The target was a peptidoglycan binding-like domain-containing protein from Rhodospirillales.

Target sequence: MPNLYQLKSSIDESASADEDDVLAVKTALNRIGYYDDPGWGISSYPDRNLFDAIQKFQTDFGLTSDRVMKPGGPTEKELAARSPIYRCVRCGGPHGGVYGPICHKCLEREQNS

Starting minibinder sequence: SEREELERLLRAFIRYVVAGDEAVAKALFRAIAYFGDPKLVEEVLVALDPSPEERRRLLAFFEERARRGGRVDAYFANFVRRKFGQ

Predicted complex (target, then binder):
């Protein structure tokens, strides 16, 4: 049973954020229609679309609309309930759980080696 | 305007890339990427008309970061390579 991905640090517009945290949150929000890929793919760069998506999600689900996600906080819990992201057992990175406990990148690497 | 602000950031970014100040260049590019508007960045970069040296330095900057998994950097490495013909 794959473990849920959990934030390592706060996602905050005024501070640097963990790359995997950003990827996980963008992917989760994109899956449920809150984050729009600006045309260069879902990246680890915090961008305005990410924080707008966090705020809109917070507003829609009655959370404090502060554009911040804290580890273990109410926004992370609500997002995980509605759009779960999993932690890869090989690399620790976020994935959609399609292939069980291993992300597509790690599975592809193992099949090609 | 967003275009004017992006133009100022891109001018500074090119200057610091050429100067070899990686820390400042990285911070400027993060600010540029924050806008999340690849088409506008492309338009402004073309309008700035970087010199051949600036183009080489920009490409090197983006390619190094793309090798480390930078998806935005890979996008712009491809753009610089195709648009400026190198």
């Amino acid at each position: 049973m794959p473990n849920l991905y959990q934030l390592k640090s706060s996602i905050d517009e005024s501070a640097s954020a963990d790359e995997d945290d950003v990827l996980a949150v963008k992917t989760a929000l994109n899956r449920i229609g809150y984050y729009d890929d600006p045309g260069w793919g879902i990246s680890s760069y915090p961008d305005r679309n990410l924080f707008d998506a966090i705020q809109k999600f917070q507003t829609d689900f009655g959370l404090t609309s502060d554009r911040v996600m804290k580890p273990g906080g109410p926004t992370e819990k609500e997002l995980a309930a509605r759009s779960p992201i999993y932690r890869c057992v090989r690399c620790g990175g976020p994935h959609g759980g399609v292939y069980g406990p291993i992300c597509h990148k790690c599975l592809e690497r193992e099949q090609n080696s | 305007s967003e275009r004017e602000e992006l133009e100022r950031l891109l001018r500074a970014f090119i200057r610091y890339v050429v100067a070899g100040d990686e820390a400042v260049a990285k911070a400027l590019f993060r600010a540029i990427a924050y806008f999340g508007d690849p088409k506008l960045v492309e338009e402004v970069l073309v309008a700035l008309d970087p010199s051949p040296e600036e183009r080489r330095r920009l490409l090197a900057f983006f390619e190094e970061r793309a090798r480390r998994g930078g998806r935005v950097d890979a996008y712009f490495a491809n753009f610089v390579r195709r648009k400026f013909g190198q």

Every structure and effect described here came from comparing computer predictions, and none was measured.

The first mutation, P38D, replaced a proline in the binder's third helix that lay against the target's own Pro38 and Trp40. Predicted binding was enhanced, and this mutant became the working design. The aspartate kept both contacts and hydrogen-bonded to the backbone of target Gly39, while binder Arg71 gained a bond to the backbone of target Ile42. These added links to a target loop probably explained the gain.

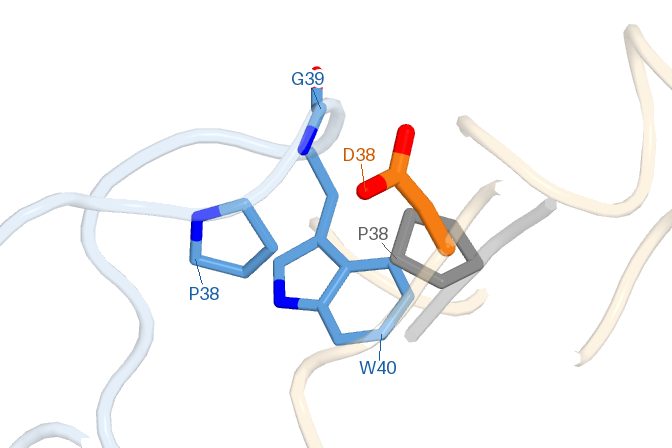
P38D beside target Pro38, Gly39 and Trp40, with the old side chain gray, the new one orange and target residues blue. Each close-up shows one of several predicted models, with close polar atoms joined by dashes; a bond that most other predictions lack is treated as absent in the text.

F35H changed a phenylalanine in the binder's second helix that only grazed target Arg48. This mutant was predicted to form a weaker interaction than the working design and was dropped. Histidine did hydrogen-bond to Arg48, but that may not have repaid the loss of a larger, less polar ring.

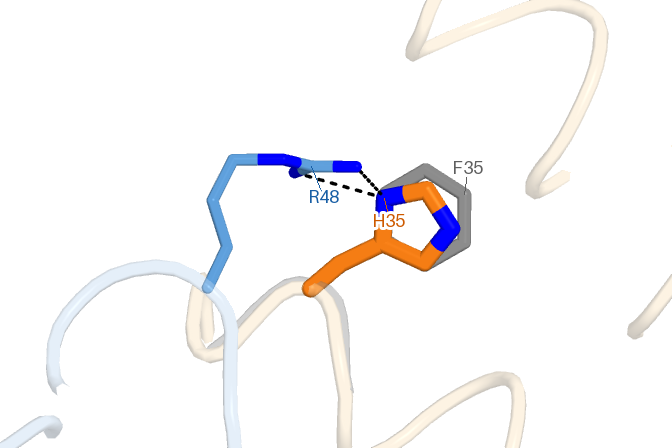
F35H beside target Arg48.

In the binder's first helix, E2T removed a glutamate that formed a salt bridge with target Arg48. It rendered the binder less potent in the prediction, so glutamate stayed. Threonine, short and uncharged, made no lasting target contact, which suggested that the charge pair mattered.

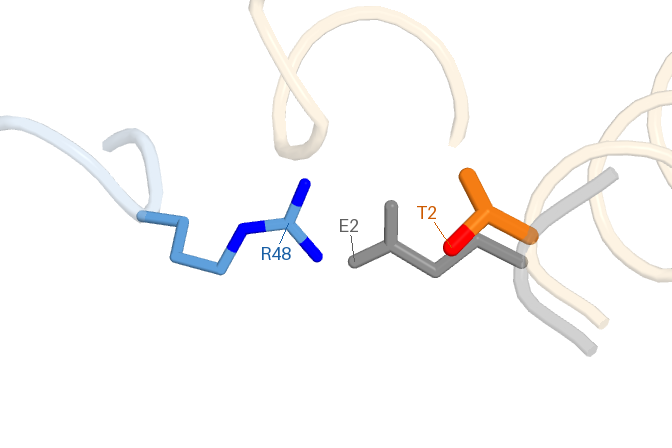
E2T with target Arg48.

D38S replaced the binder aspartate that touched target Pro38, Gly39 and Trp40. With serine, the modelled binder held the target less firmly, and aspartate was retained. Serine still touched the loop but hydrogen-bonded to the backbone of Pro38 instead of Gly39. New contacts from binder Ala33 to target Trp40 and binder Gly36 to target Asn49 apparently could not make up for the lost Gly39 bond or negative charge.

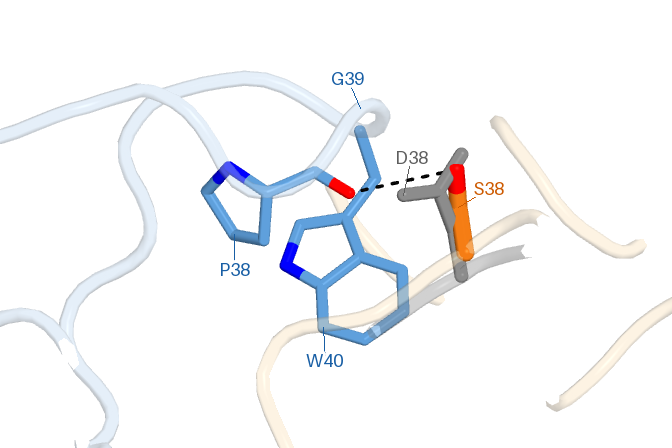
D38S against target Pro38, Gly39 and Trp40.

E2D shortened the binder glutamate paired with target Arg48 by one carbon. For predicted binding this was beneficial, and it joined the working design. The salt bridge persisted, so the contacts alone did not explain the gain. Perhaps the shorter acid gave up less freedom on pairing.

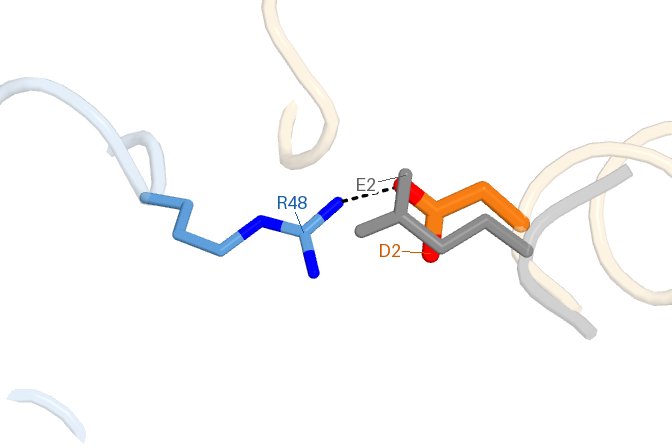
E2D near target Arg48.

Next came G36Y, at a binder loop glycine that lightly brushed target Pro38, Trp40, Asp47 and Asn49. Computed binding was greatly diminished, and the mutation was discarded. The mutant could not be placed reliably on the target. There may have been no room for a ring, or the loop may have needed glycine's flexibility.

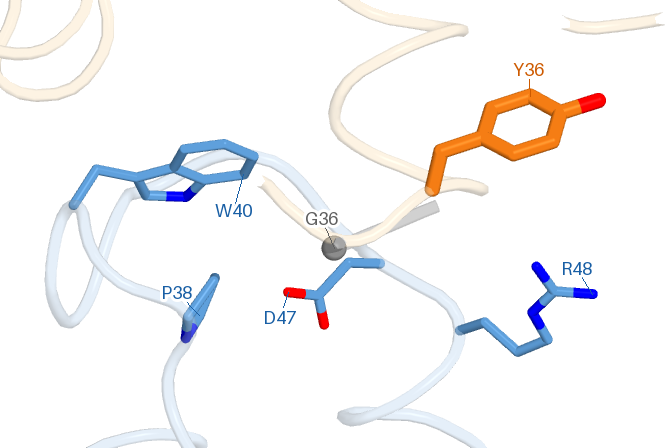
G36Y laid onto the earlier design's pose, with target Pro38, Trp40, Asp47 and Arg48.

D73E lengthened an aspartate in the binder's fifth helix that, in the working design, scarcely reached target Tyr45. Carrying it, the binder formed a stronger predicted interaction, and the mutation was kept. Glutamate both rested against Tyr45 and hydrogen-bonded to it, probably because the extra carbon brought its carboxylate within comfortable reach.

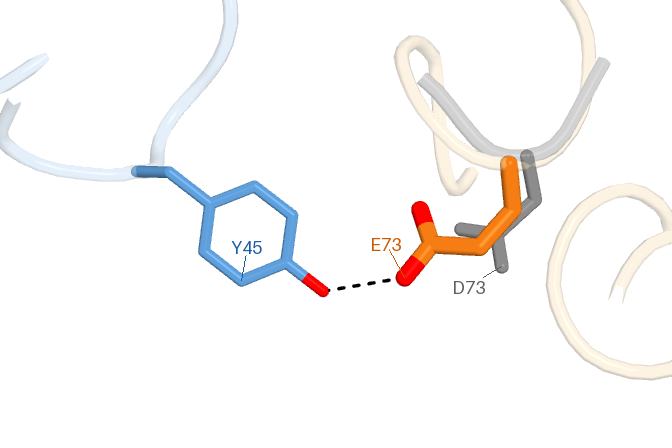
D73E beside target Tyr45.

A33G removed a methyl group that the binder's second helix pressed against target Tyr45. It made the modelled binder far less potent and was rejected. Glycine only skimmed the target, and packing was also lost between binder Tyr34 and target Phe51, and between binder Glu73 and Tyr45. The methyl probably filled a small space, and glycine may also have loosened the helix.

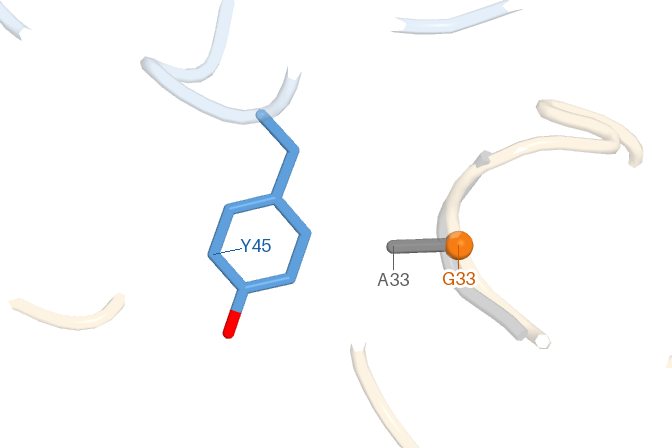
A33G with target Tyr45.

Y34K replaced a binder tyrosine that lay against target Glu13, Asp47, Arg48 and Phe51 and hydrogen-bonded to Glu13. With lysine, the binder was predicted to hold the target much less firmly, so tyrosine stayed. Lysine kept a backbone bond to Arg48 and touched target Pro46, but lost the ring's contacts, and binder Asp38 and Glu73 lost some packing too. A flexible chain apparently could not replace a broad aromatic face.

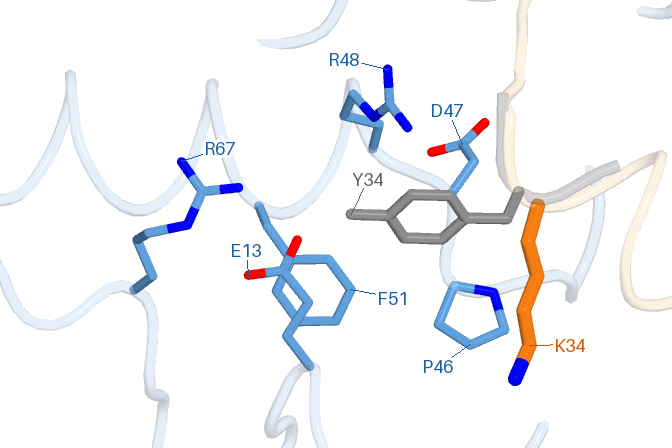
Y34K among target Glu13, Pro46, Asp47, Arg48, Phe51 and Arg67.

In the binder's fifth helix, Y75I replaced a tyrosine resting on target Gly39 and Trp40. This was strongly detrimental to computed binding and was not kept. Isoleucine touched only Trp40, and binder Arg71 lost its packing against target Trp40 and Gly41. The longer, flat ring probably both covered the loop and supported the arginine.

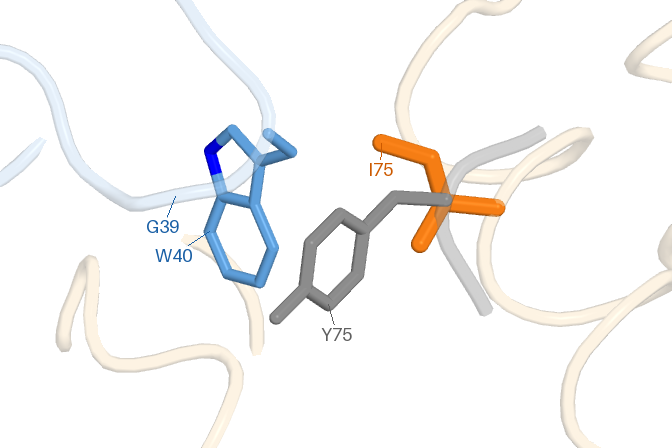
Y75I beside target Gly39 and Trp40.

R71K altered that binder arginine, which lay along target Trp40, Gly41 and Ser43 and bonded to the Ile42 backbone. Predicted binding was essentially unaffected, and arginine remained. Lysine lost the packing but kept the hydrogen bond, which may have been enough.

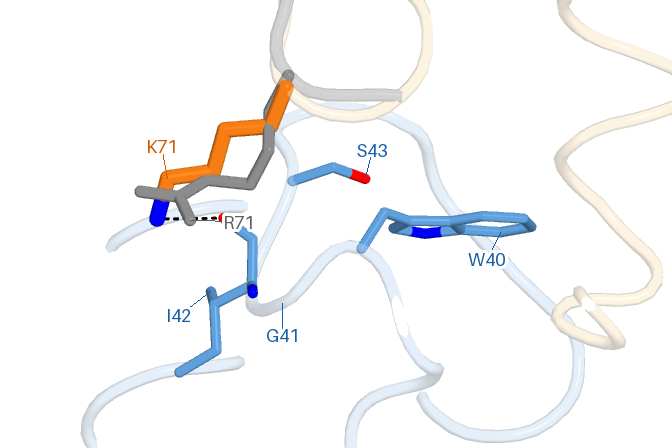
R71K along target Trp40, Gly41, Ile42 and Ser43.

F35Y added a hydroxyl to the binder ring that grazed target Arg48. The mutant's predicted interaction roughly matched that of the working design, which stayed unchanged. Tyrosine made the same faint contact, although binder Tyr34 lost its packing against target Phe51. Unlike histidine, tyrosine preserved the six-membered ring, perhaps the feature that counted.

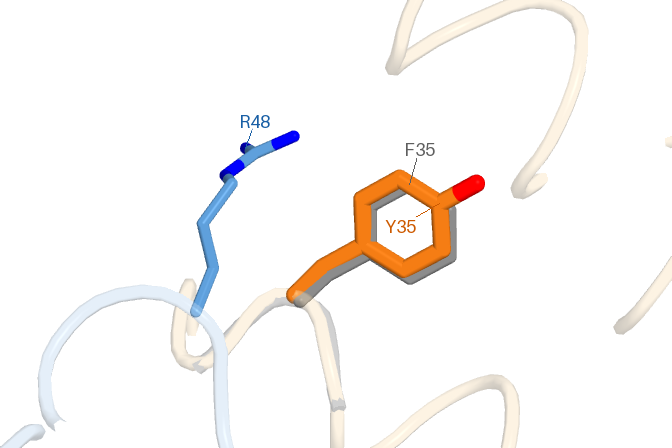
F35Y near target Arg48.

R30L replaced an arginine in the binder's second helix that leaned on target Tyr45. It left the modelled binder about as potent as before and was not adopted. Leucine also leaned on Tyr45, though binder Ala33 no longer did. The contact at position 30 seemed not to require a charge.

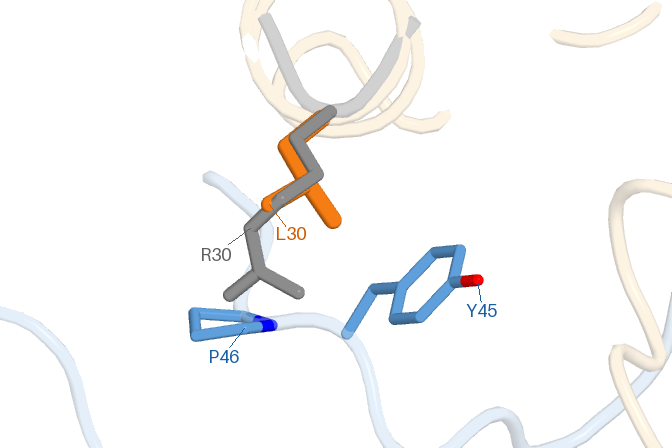
R30L with target Tyr45 and Pro46.

V72W enlarged a valine in the binder's fifth helix that touched both target Trp40 and Tyr45. With it, the binder's predicted hold was far weaker, and valine was retained. Tryptophan touched only Trp40, while binder Asp38 traded its contacts with target Pro38 and Gly39 for a hydrogen bond to Trp40. The bulky ring probably disturbed the fit along the loop.

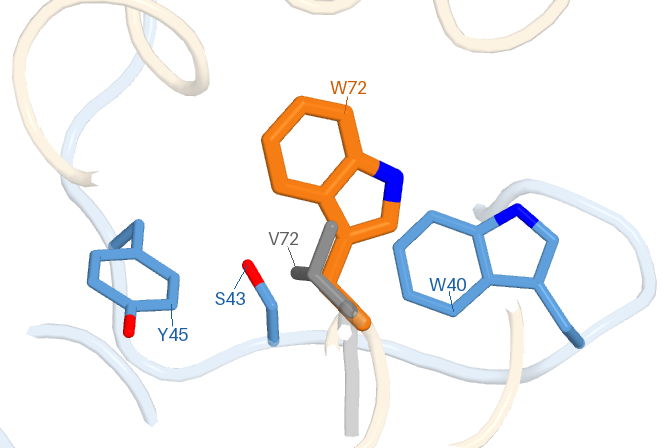
V72W against target Trp40, Ser43 and Tyr45.

E73I removed the binder glutamate that touched and hydrogen-bonded to target Tyr45. For modelled binding it was highly detrimental, so glutamate stayed. Isoleucine hardly reached Tyr45, suggesting that this position needed both length and a polar tip.

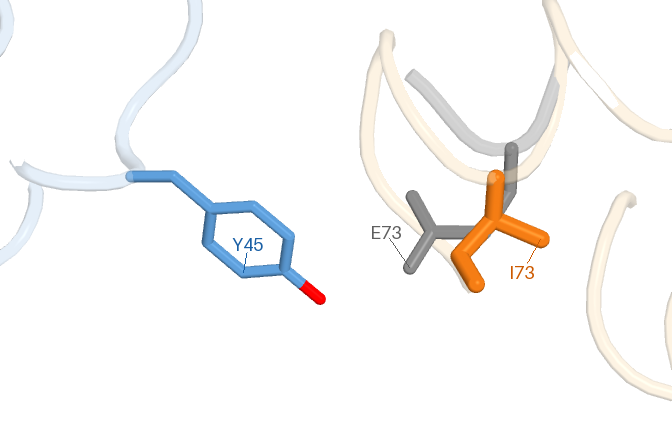
E73I beside target Tyr45.

R65E reversed the charge of an arginine in the binder's fourth helix that hydrogen-bonded to target Tyr45. Computed binding was little affected, and the working design stood. Glutamate had no stable target contact, and binder Ala33 lost its packing against Tyr45. However, binder Arg30 gained a salt bridge with target Glu19 and binder Arg71 bonded to the backbone of target Trp40, possibly offsetting the losses.

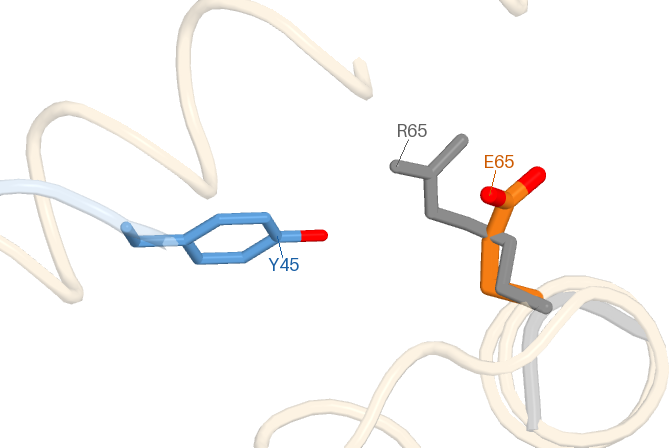
R65E with target Tyr45.

R71M removed the charge from the binder arginine that bonded to target Ile42 and lay along Trp40, Gly41 and Ser43. The predicted interaction was about equal to that of the working design, so arginine was kept. Methionine lost the hydrogen bond but packed against all four residues. Taken with the lysine mutant, this suggested that either packing or the bond could suffice.

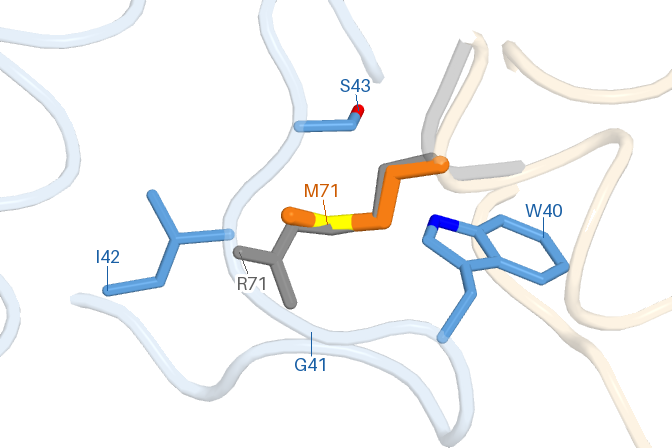
R71M along target Trp40, Gly41, Ile42 and Ser43.

Y34D put an aspartate in place of the binder tyrosine contacting target Glu13, Asp47, Arg48 and Phe51. It rendered the binder far less potent in the prediction and was discarded. No trustworthy binding arrangement emerged. As with lysine, losing the ring was the likely cause, perhaps compounded by repulsion from target Glu13 and Asp47.

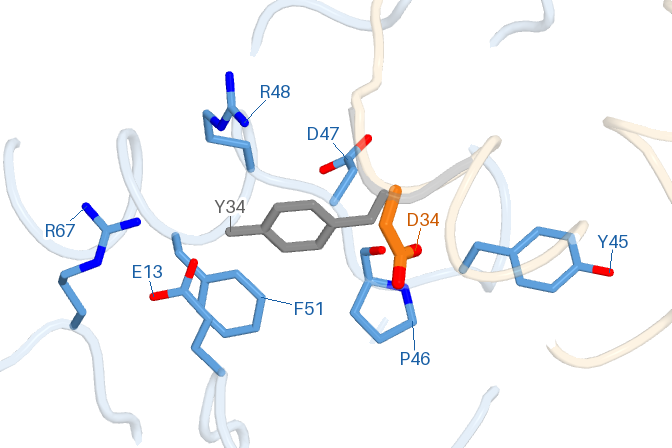
Y34D laid onto the earlier design's pose, with target Glu13, Tyr45, Pro46, Asp47, Arg48, Phe51 and Arg67.

The best design overall carried P38D, E2D and D73E. It was predicted to bind far better than the starting design, and its interface was modelled with confidence.

Final sequence: SDREELERLLRAFIRYVVAGDEAVAKALFRAIAYFGDDKLVEEVLVALDPSPEERRRLLAFFEERARRGGRVEAYFANFVRRKFGQ

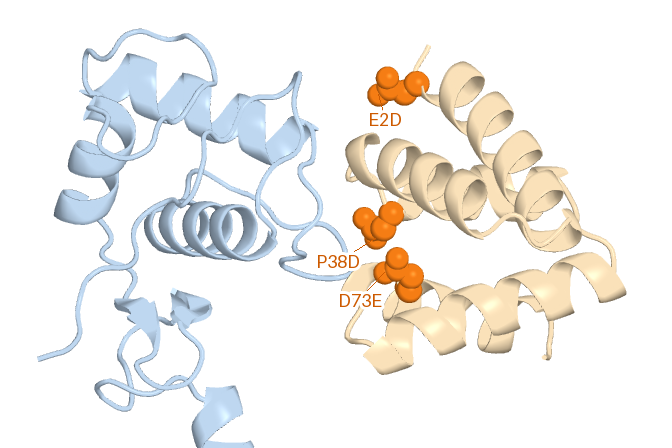
The whole final complex, with the target pale blue, the binder pale orange and side chains that differ from the start as orange spheres.

The predictions favored a binder that fitted closely around two aromatic loop residues of the target, Trp40 and Tyr45. Binder Val72 touched both, Tyr75 and Phe76 covered Trp40, and Phe29, Arg30 and Ala33 met Tyr45, although Phe29 and Phe76 were never varied. Compact side chains suited binder positions 33 and 72, and glycine suited position 36. Tyrosine was favored at 75 and at 34, where it spanned target Glu13, Asp47, Arg48 and Phe51.

Around this core, the predictions favored acids of particular lengths on the binder: aspartate at 2 for target Arg48, aspartate at 38 for the backbone of target Gly39, and glutamate at 73 for target Tyr45. Binder positions 30, 65 and 71 tolerated the replacements tried, and 35 accepted phenylalanine or tyrosine better than histidine. The changes to avoid most, by these predictions, were adding bulk at 36 or 72, removing the methyl at 33, giving up the rings at 34 or 75, and replacing the glutamate at 73 with a branched hydrophobic side chain.